The target is the SUKH-4 immunity protein of a toxin-antitoxin system from Kineococcus.

Target sequence: MADRLHAPGPPHIDGSRLEALLRALDDLEHLEYPAGYDHATTRARFEQLATDLDAAFSCRCDVDRDVQDASHHGRITIPAAATATGEQLVLVLSNFGGLVVCALDNPGAYSDEETDRLVAAEDARRVREVLDRLGLLLVGEDPLWRAYDGAGPLGPHLGGGRTWFERYFDYL

Starting minibinder: SIEEEIEELRKQINAAFREFLVKYQGKDKELVKEISAIARRIAGRIRLKEDPEITKKLAEELLKRIREHLA

Backbone model:
């Protein structure tokens, strides 16, 4: 069984399956959210995630619900005091595909290898079990920090490359 | 070594950025978006070890900028 956050198997998705999904979700017409996006349904799912994380970590997570002009719905911070790891965990729910990133400290701070080494096994298990129960997909950050090369609205840009992280998990 | 200097800057940026988010997240969305985008770009350069002399200069500028907002 997985004792690391990004261990293979559900809820974690990686490799060619992740690559195919990222391209399939890339809406050619819309940056912020997919066609047919239902905010109320997505918000309910996000609130359930926050509630389940509160229970799993016996804490009150800090929840940022006030997100606009972004490809993500919101973020949930599990405070450092509640983690066995001793550092905060930040979960970001995408507007697309039920995708979630779980970052040590903040997105971008650590590689996936560093995160797997530093996050305590019990914290990793708690996060993975919550995500799996809710049918959410855990995505590592490393494959997302590569340059966006999709056909969607982010396309190549003069003056600075965009990444797949920005496509799904960041302000636009 | 430049690698050791960048690793130290990385730790300082992480700590400063965490304090920055406590102070500004939910209160100044445009500032948070701007600083967050810059921080993520620099973190990516550090992880990929891209152009370490340039990356060091960018990291120093980011750290200084964050600290000015915390002052």
């Amino acid at each position: 069984m997985a004792d690391r956050l990004h261990a293979p198997g559900p809820p974690h998705i990686d490799g060619s399956r992740l690559e195919a999904l990222l391209r399939a979700l890339d809406d050619l017409e819309h940056l912020e959210y997919p066609a047919g996006y239902d905010h109320a349904t997505t918000r309910a799912r996000f609130e359930q995630l926050a509630t389940d994380l509160d229970a799993a970590f016996s804490c009150r997570c800090d929840v940022d619900r006030d997100v606009q002009d972004a490809s993500h719905h919101g973020r949930i911070t599990i405070p450092a005091a509640a983690t066995a790891t001793g550092e905060q965990l930040v979960l970001v729910l995408s507007n697309f595909g039920g995708l979630v990133v779980c970052a040590l400290d903040n997105p971008g701070a650590y590689s996936d290898e560093e995160t797997d080494r530093l996050v305590a096994a019990e914290d990793a298990r708690r996060v993975r079990e919550v995500l799996d129960r809710l049918g959410l997909l855990l995505v590592g950050e490393d494959p997302l920090w590569r340059a966006y090369d999709g056909a969607g609205p982010l396309g190549p840009h003069l003056g600075g490359g965009r990444t797949w992280f920005e496509r799904y998990f960041d302000y636009l | 070594s430049i690698e050791e200097e960048i690793e130290e800057l990385r730790k300082q940026i992480n700590a400063a950025f965490r304090e920055f988010l406590v102070k500004y997240q939910g209160k100044d969305k445009e500032l948070v978006k701007e600083i967050s985008a810059i921080a993520r770009r620099i973190a990516g350069r550090i992880r990929l070890k891209e152009d370490p002399e340039i990356t060091k200069k960018l990291a120093e500028e980011l750290l200084k900028r964050i600290r000015e907002h915390l002052a």

All structures and outcomes here were computed, and none was confirmed by experiment.

In trial 1, the binder mutations V22→A and E50→L were together predicted to be deleterious. Neither V22 in helix 1 nor the loop residue E50 had steadily touched the target, so lost contacts did not explain why the variant had no reliable pose. The starting design remained the reference.

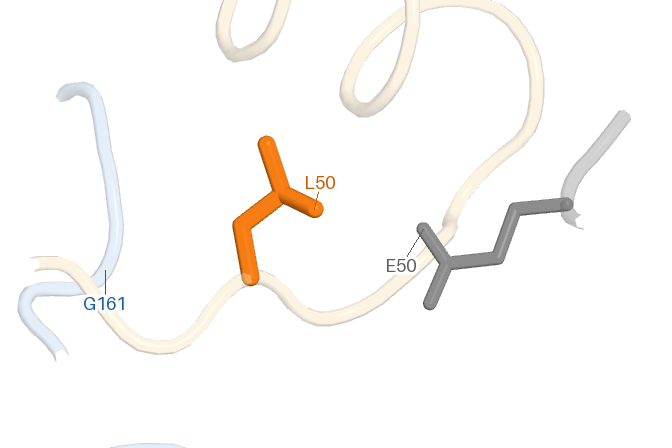
E50→L near target G161, overlaid on the reference pose, with the old side chain gray, the new one orange and target residues blue. These views use one predicted model apiece and draw its polar contacts as dashes; the discussion ignores those that don't recur across predictions.

Trial 2 paired R18→V with R47→A, a combination also predicted to be deleterious. In helix 1, R18 had formed a salt bridge with target D105. In helix 2, R47 had hydrogen-bonded to the backbone of target G108 and rested against S111 and W145. Short nonpolar side chains could supply neither polar interaction, and the binder's placement became uncertain.

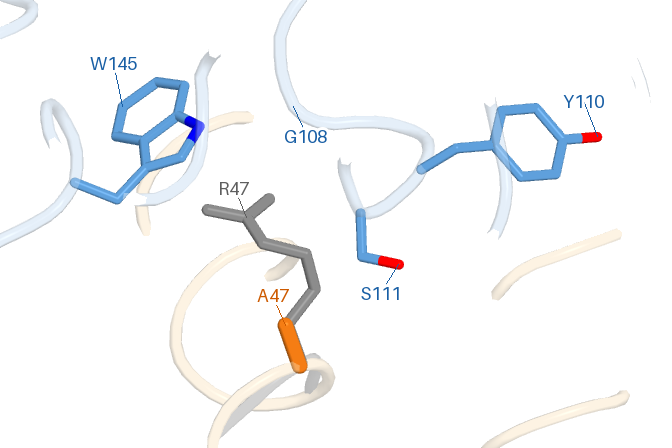
R47→A overlaid on the reference pose, beside target G108, Y110, S111 and W145.

Trial 3 made R47→M alone, with a deleterious predicted effect. Methionine kept much of arginine's length but could not donate a hydrogen bond to target G108. No dependable pose emerged, suggesting that the position needed arginine's charged tip as well as its reach.

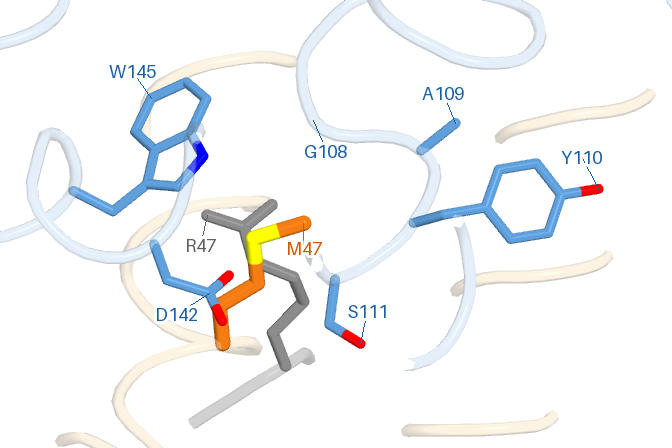
R47→M with target G108, S111, D142 and W145.

R18→F, in trial 4, was predicted to be deleterious too. A neutral ring replaced the charge that had paired with target D105, and losing that salt bridge probably explained why the binding mode was no longer well defined.

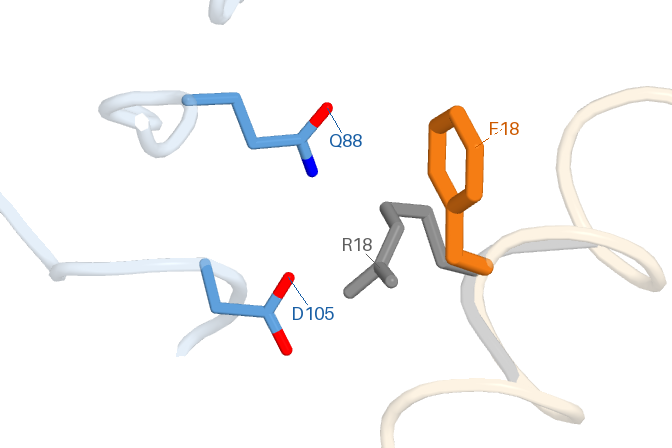
R18→F superimposed on the reference pose, near target Q88 and D105.

For R10→V with K33→M in trial 5, the prediction was deleterious. R10 in helix 1 had hydrogen-bonded to the backbone of target A109 and paired with E114, while K33 in helix 2 had lain against target Y171. Both positive charges disappeared and the variant could not be placed reliably, though neither mutation could be singled out.

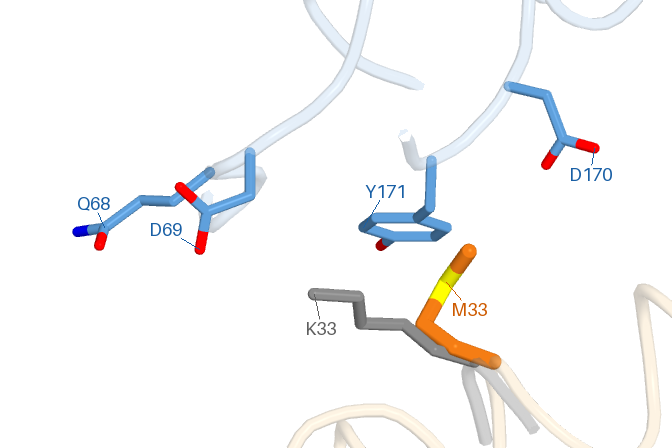
K33→M overlaid on the reference pose, near target Q68, D69, D170 and Y171.

Trial 6 introduced F17→Y, which was predicted to be beneficial. This helix 1 ring lay against target N106 both before and after, but the binder shifted: its L48 came to rest on target R146, and its R47 left target S111. The added hydroxyl may have suited the polar surroundings, although no new hydrogen bond from it accounted for the gain. This variant became the reference, and Y17 was carried forward.

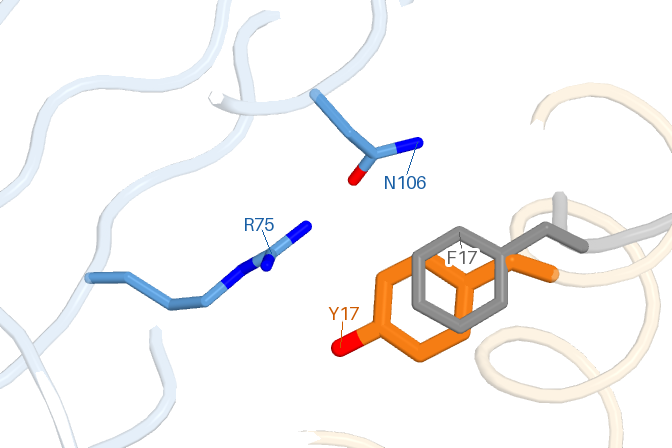
F17→Y with target R75 and N106.

In trial 7, N14→D was predicted to be strongly deleterious. N14 in helix 1 had sat against target A109, and the variant had no trustworthy pose. Aspartate has nearly the same shape, so the likely cause was chemical: it lacked the amide's hydrogen-bond donor and brought negative charge to an acidic target.

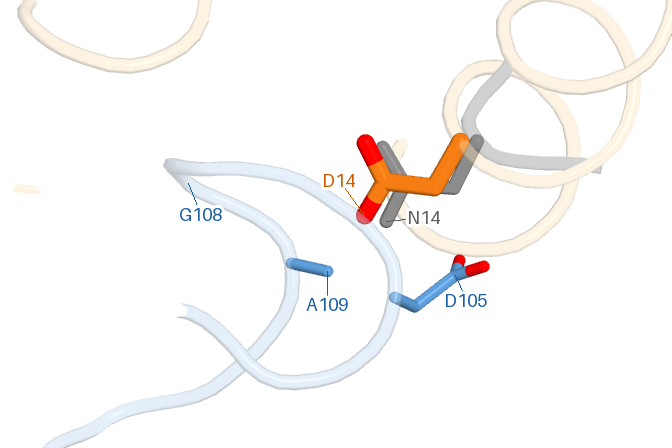
N14→D beside target D105, G108 and A109.

Trial 8 tested R45→H, and the predicted effect was deleterious. From helix 2, R45 had lain against target G159 and hydrogen-bonded to its backbone. The complex became uncertain with histidine, perhaps because its small polar ring offered neither arginine's reach nor much nonpolar surface for this glycine-rich loop.

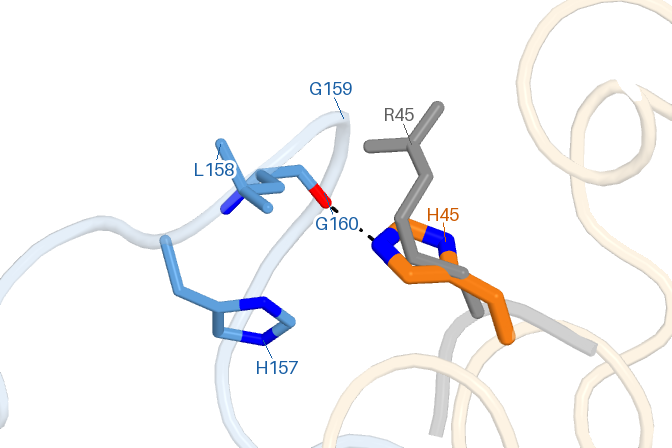
R45→H beside the target loop from H157 to G160.

S36→W was predicted to be deleterious in trial 9. The small helix 2 serine had touched target Y171, whereas tryptophan lay against target R75, V90 and P107. The new contacts did not explain the setback, though the bulky ring may have disturbed the fit nearby.

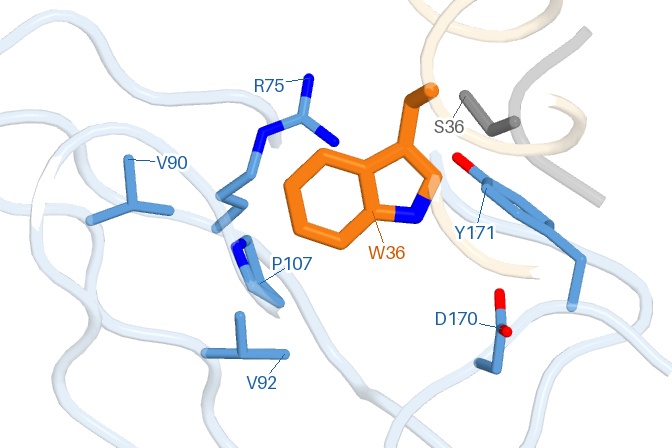
S36→W among target R75, V90, P107 and Y171.

Trial 10 combined R10→M with Q25→G, and the pair was predicted to be strongly deleterious. R10 had hydrogen-bonded to the backbone of target A109, and Q25, in the loop after helix 1, to target D64. Neither replacement side chain could make those bonds, and glycine may also have loosened the loop. No convincing pose remained.

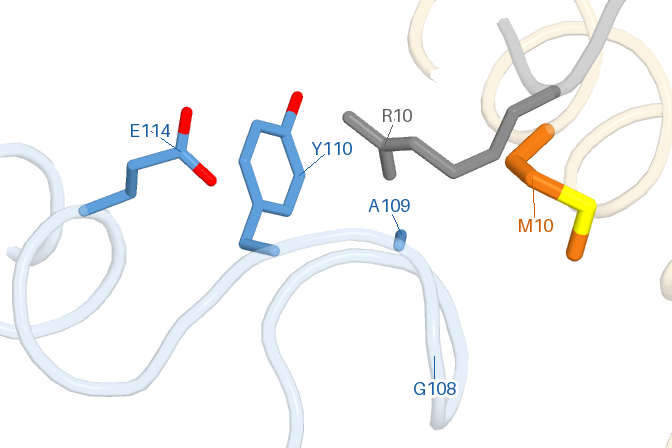
R10→M near target G108, A109, Y110 and E114.

In trial 11, R40→K and G44→R, both in helix 2, were jointly predicted to be deleterious. R40 had hydrogen-bonded to the backbone of target P107 and nestled against P107 and D170, while G44 had only grazed target W145 and T163. Lysine kept the charge without arginine's flat, branched tip, and arginine at 44 may have crowded a close approach. Either could have left the pose unresolved.

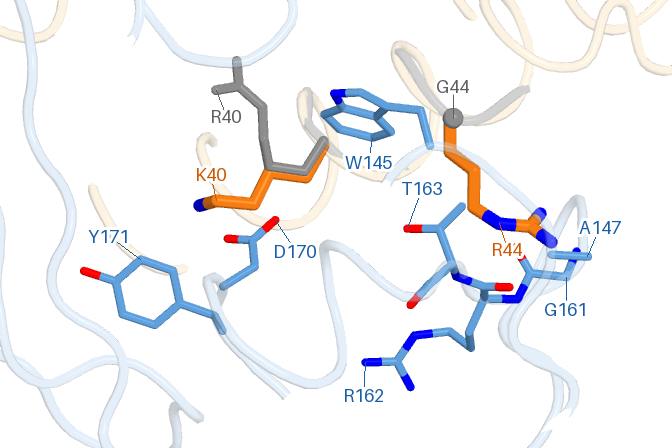
R40→K and G44→R overlaid on the reference pose, near target W145, T163, D170 and Y171.

R18→Q with R47→V, in trial 12, gave a strongly deleterious prediction. In this reference, R18 paired with target D105, while R47 paired with target D142 and lay on W145. Both salt bridges were forfeited and placement was unreliable, consistent with the earlier neutral substitutions at these positions.

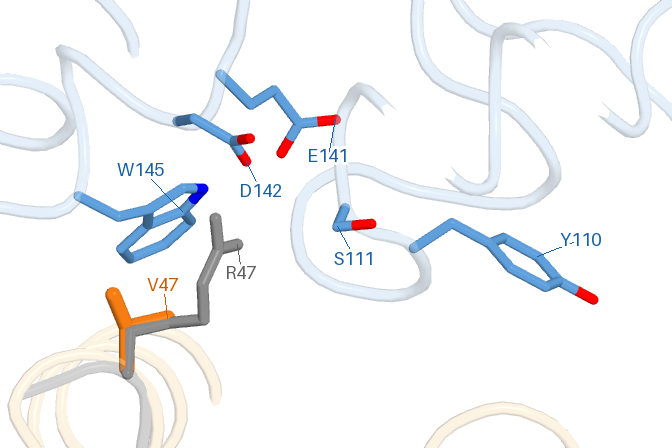
R47→V superimposed on the reference pose, beside target Y110, S111, D142 and W145.

Trial 13 made E50→L by itself, which was predicted to be strongly deleterious. The glutamate had only brushed target G159, G160 and G161, too little contact to explain the loss of a credible pose. Leucine may have been a poor fit for the binder's own loop, a possibility that would also fit trial 1.

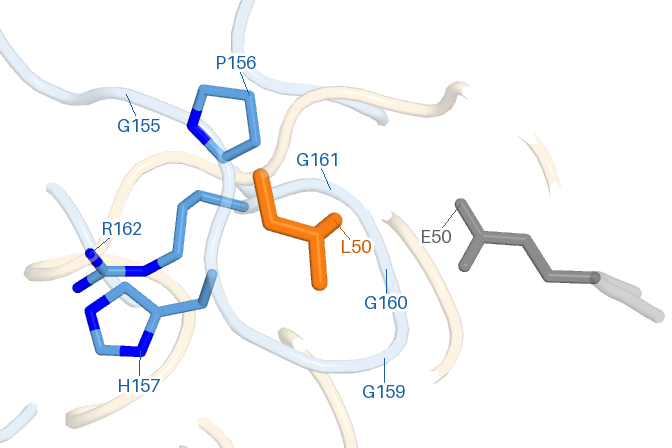
E50→L overlaid on the reference pose, near target G159, G160 and G161.

In trial 14, the predicted effect of R10→A with R41→L was strongly deleterious. R10 had bonded to the backbone of target A109, and R41 in helix 2 had both leaned on and hydrogen-bonded to target H157. The nonpolar replacements removed donors from both helices, and the binder found no clear position. Their separate costs were unknown.

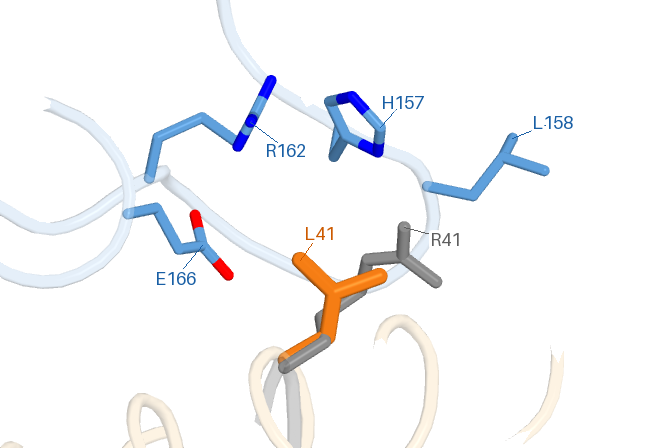
R41→L near target H157, L158, R162 and E166.

Trial 15 brought together R45→F and K49→G, which were predicted to be strongly beneficial. Position 45 traded its backbone hydrogen bond and contact with target G159 for packing against target L158 and G160. Phenylalanine, larger and more hydrophobic than the histidine of trial 8, plausibly covered that surface better. Loop position 49 made no steady contact before or after, but glycine could have eased the turn, so neither mutation earned sole credit. Elsewhere, binder N14 gained contact with target Y110, binder L21 met target D105, and binder Q25 hydrogen-bonded to target Q88. Both mutations were kept.

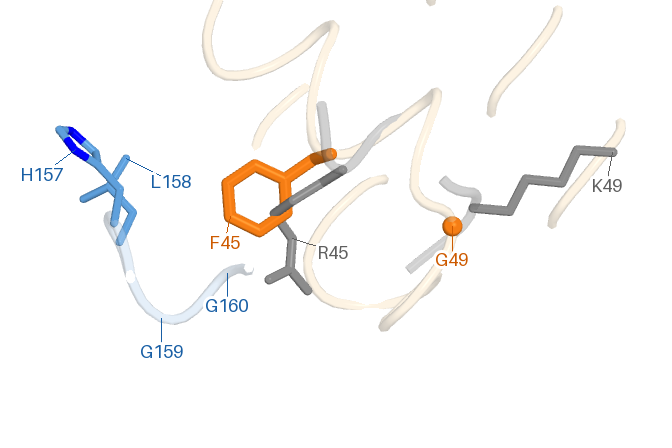
R45→F and K49→G, with target H157, L158, G159 and G160.

The best design overall carried F17→Y, R45→F and K49→G. It was predicted to be far better than the start, with a confidently modelled interface.

Final minibinder: SIEEEIEELRKQINAAYREFLVKYQGKDKELVKEISAIARRIAGFIRLGEDPEITKKLAEELLKRIREHLA

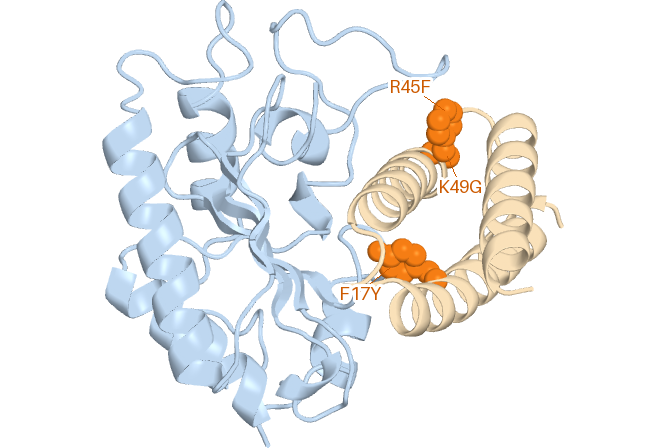
The final complex, with the target pale blue, the binder pale orange and side chains that differ from the start as orange spheres.

The predictions favored a binder that met this target's acidic residues and exposed backbone with positive charges and hydrogen-bond donors. In the final model, binder R18 paired with target E87 and D105, and binder R47 paired with target D142 while lying on W145. Single mutations supported both arginines, as well as the neutral amide of N14, which bonded to the backbone of target A109. Binder R10 reached target A109 and E114, K33 reached D64, R40 reached D170 despite the nearby positive R75, and R41 lay on H157 and L158. These were changed only in pairs, so their individual importance was less certain.

Aromatic rings were favored at two binder sites: tyrosine at 17, against target D105 and N106, and phenylalanine at 45, against target L158 and G160, the latter tested only alongside G49. Binder L21, A43 and L48 supplied further packing but were never varied. The predictions argued against neutralizing R18 or R47, and against aspartate at 14, tryptophan at 36, histidine at 45 and leucine at 50.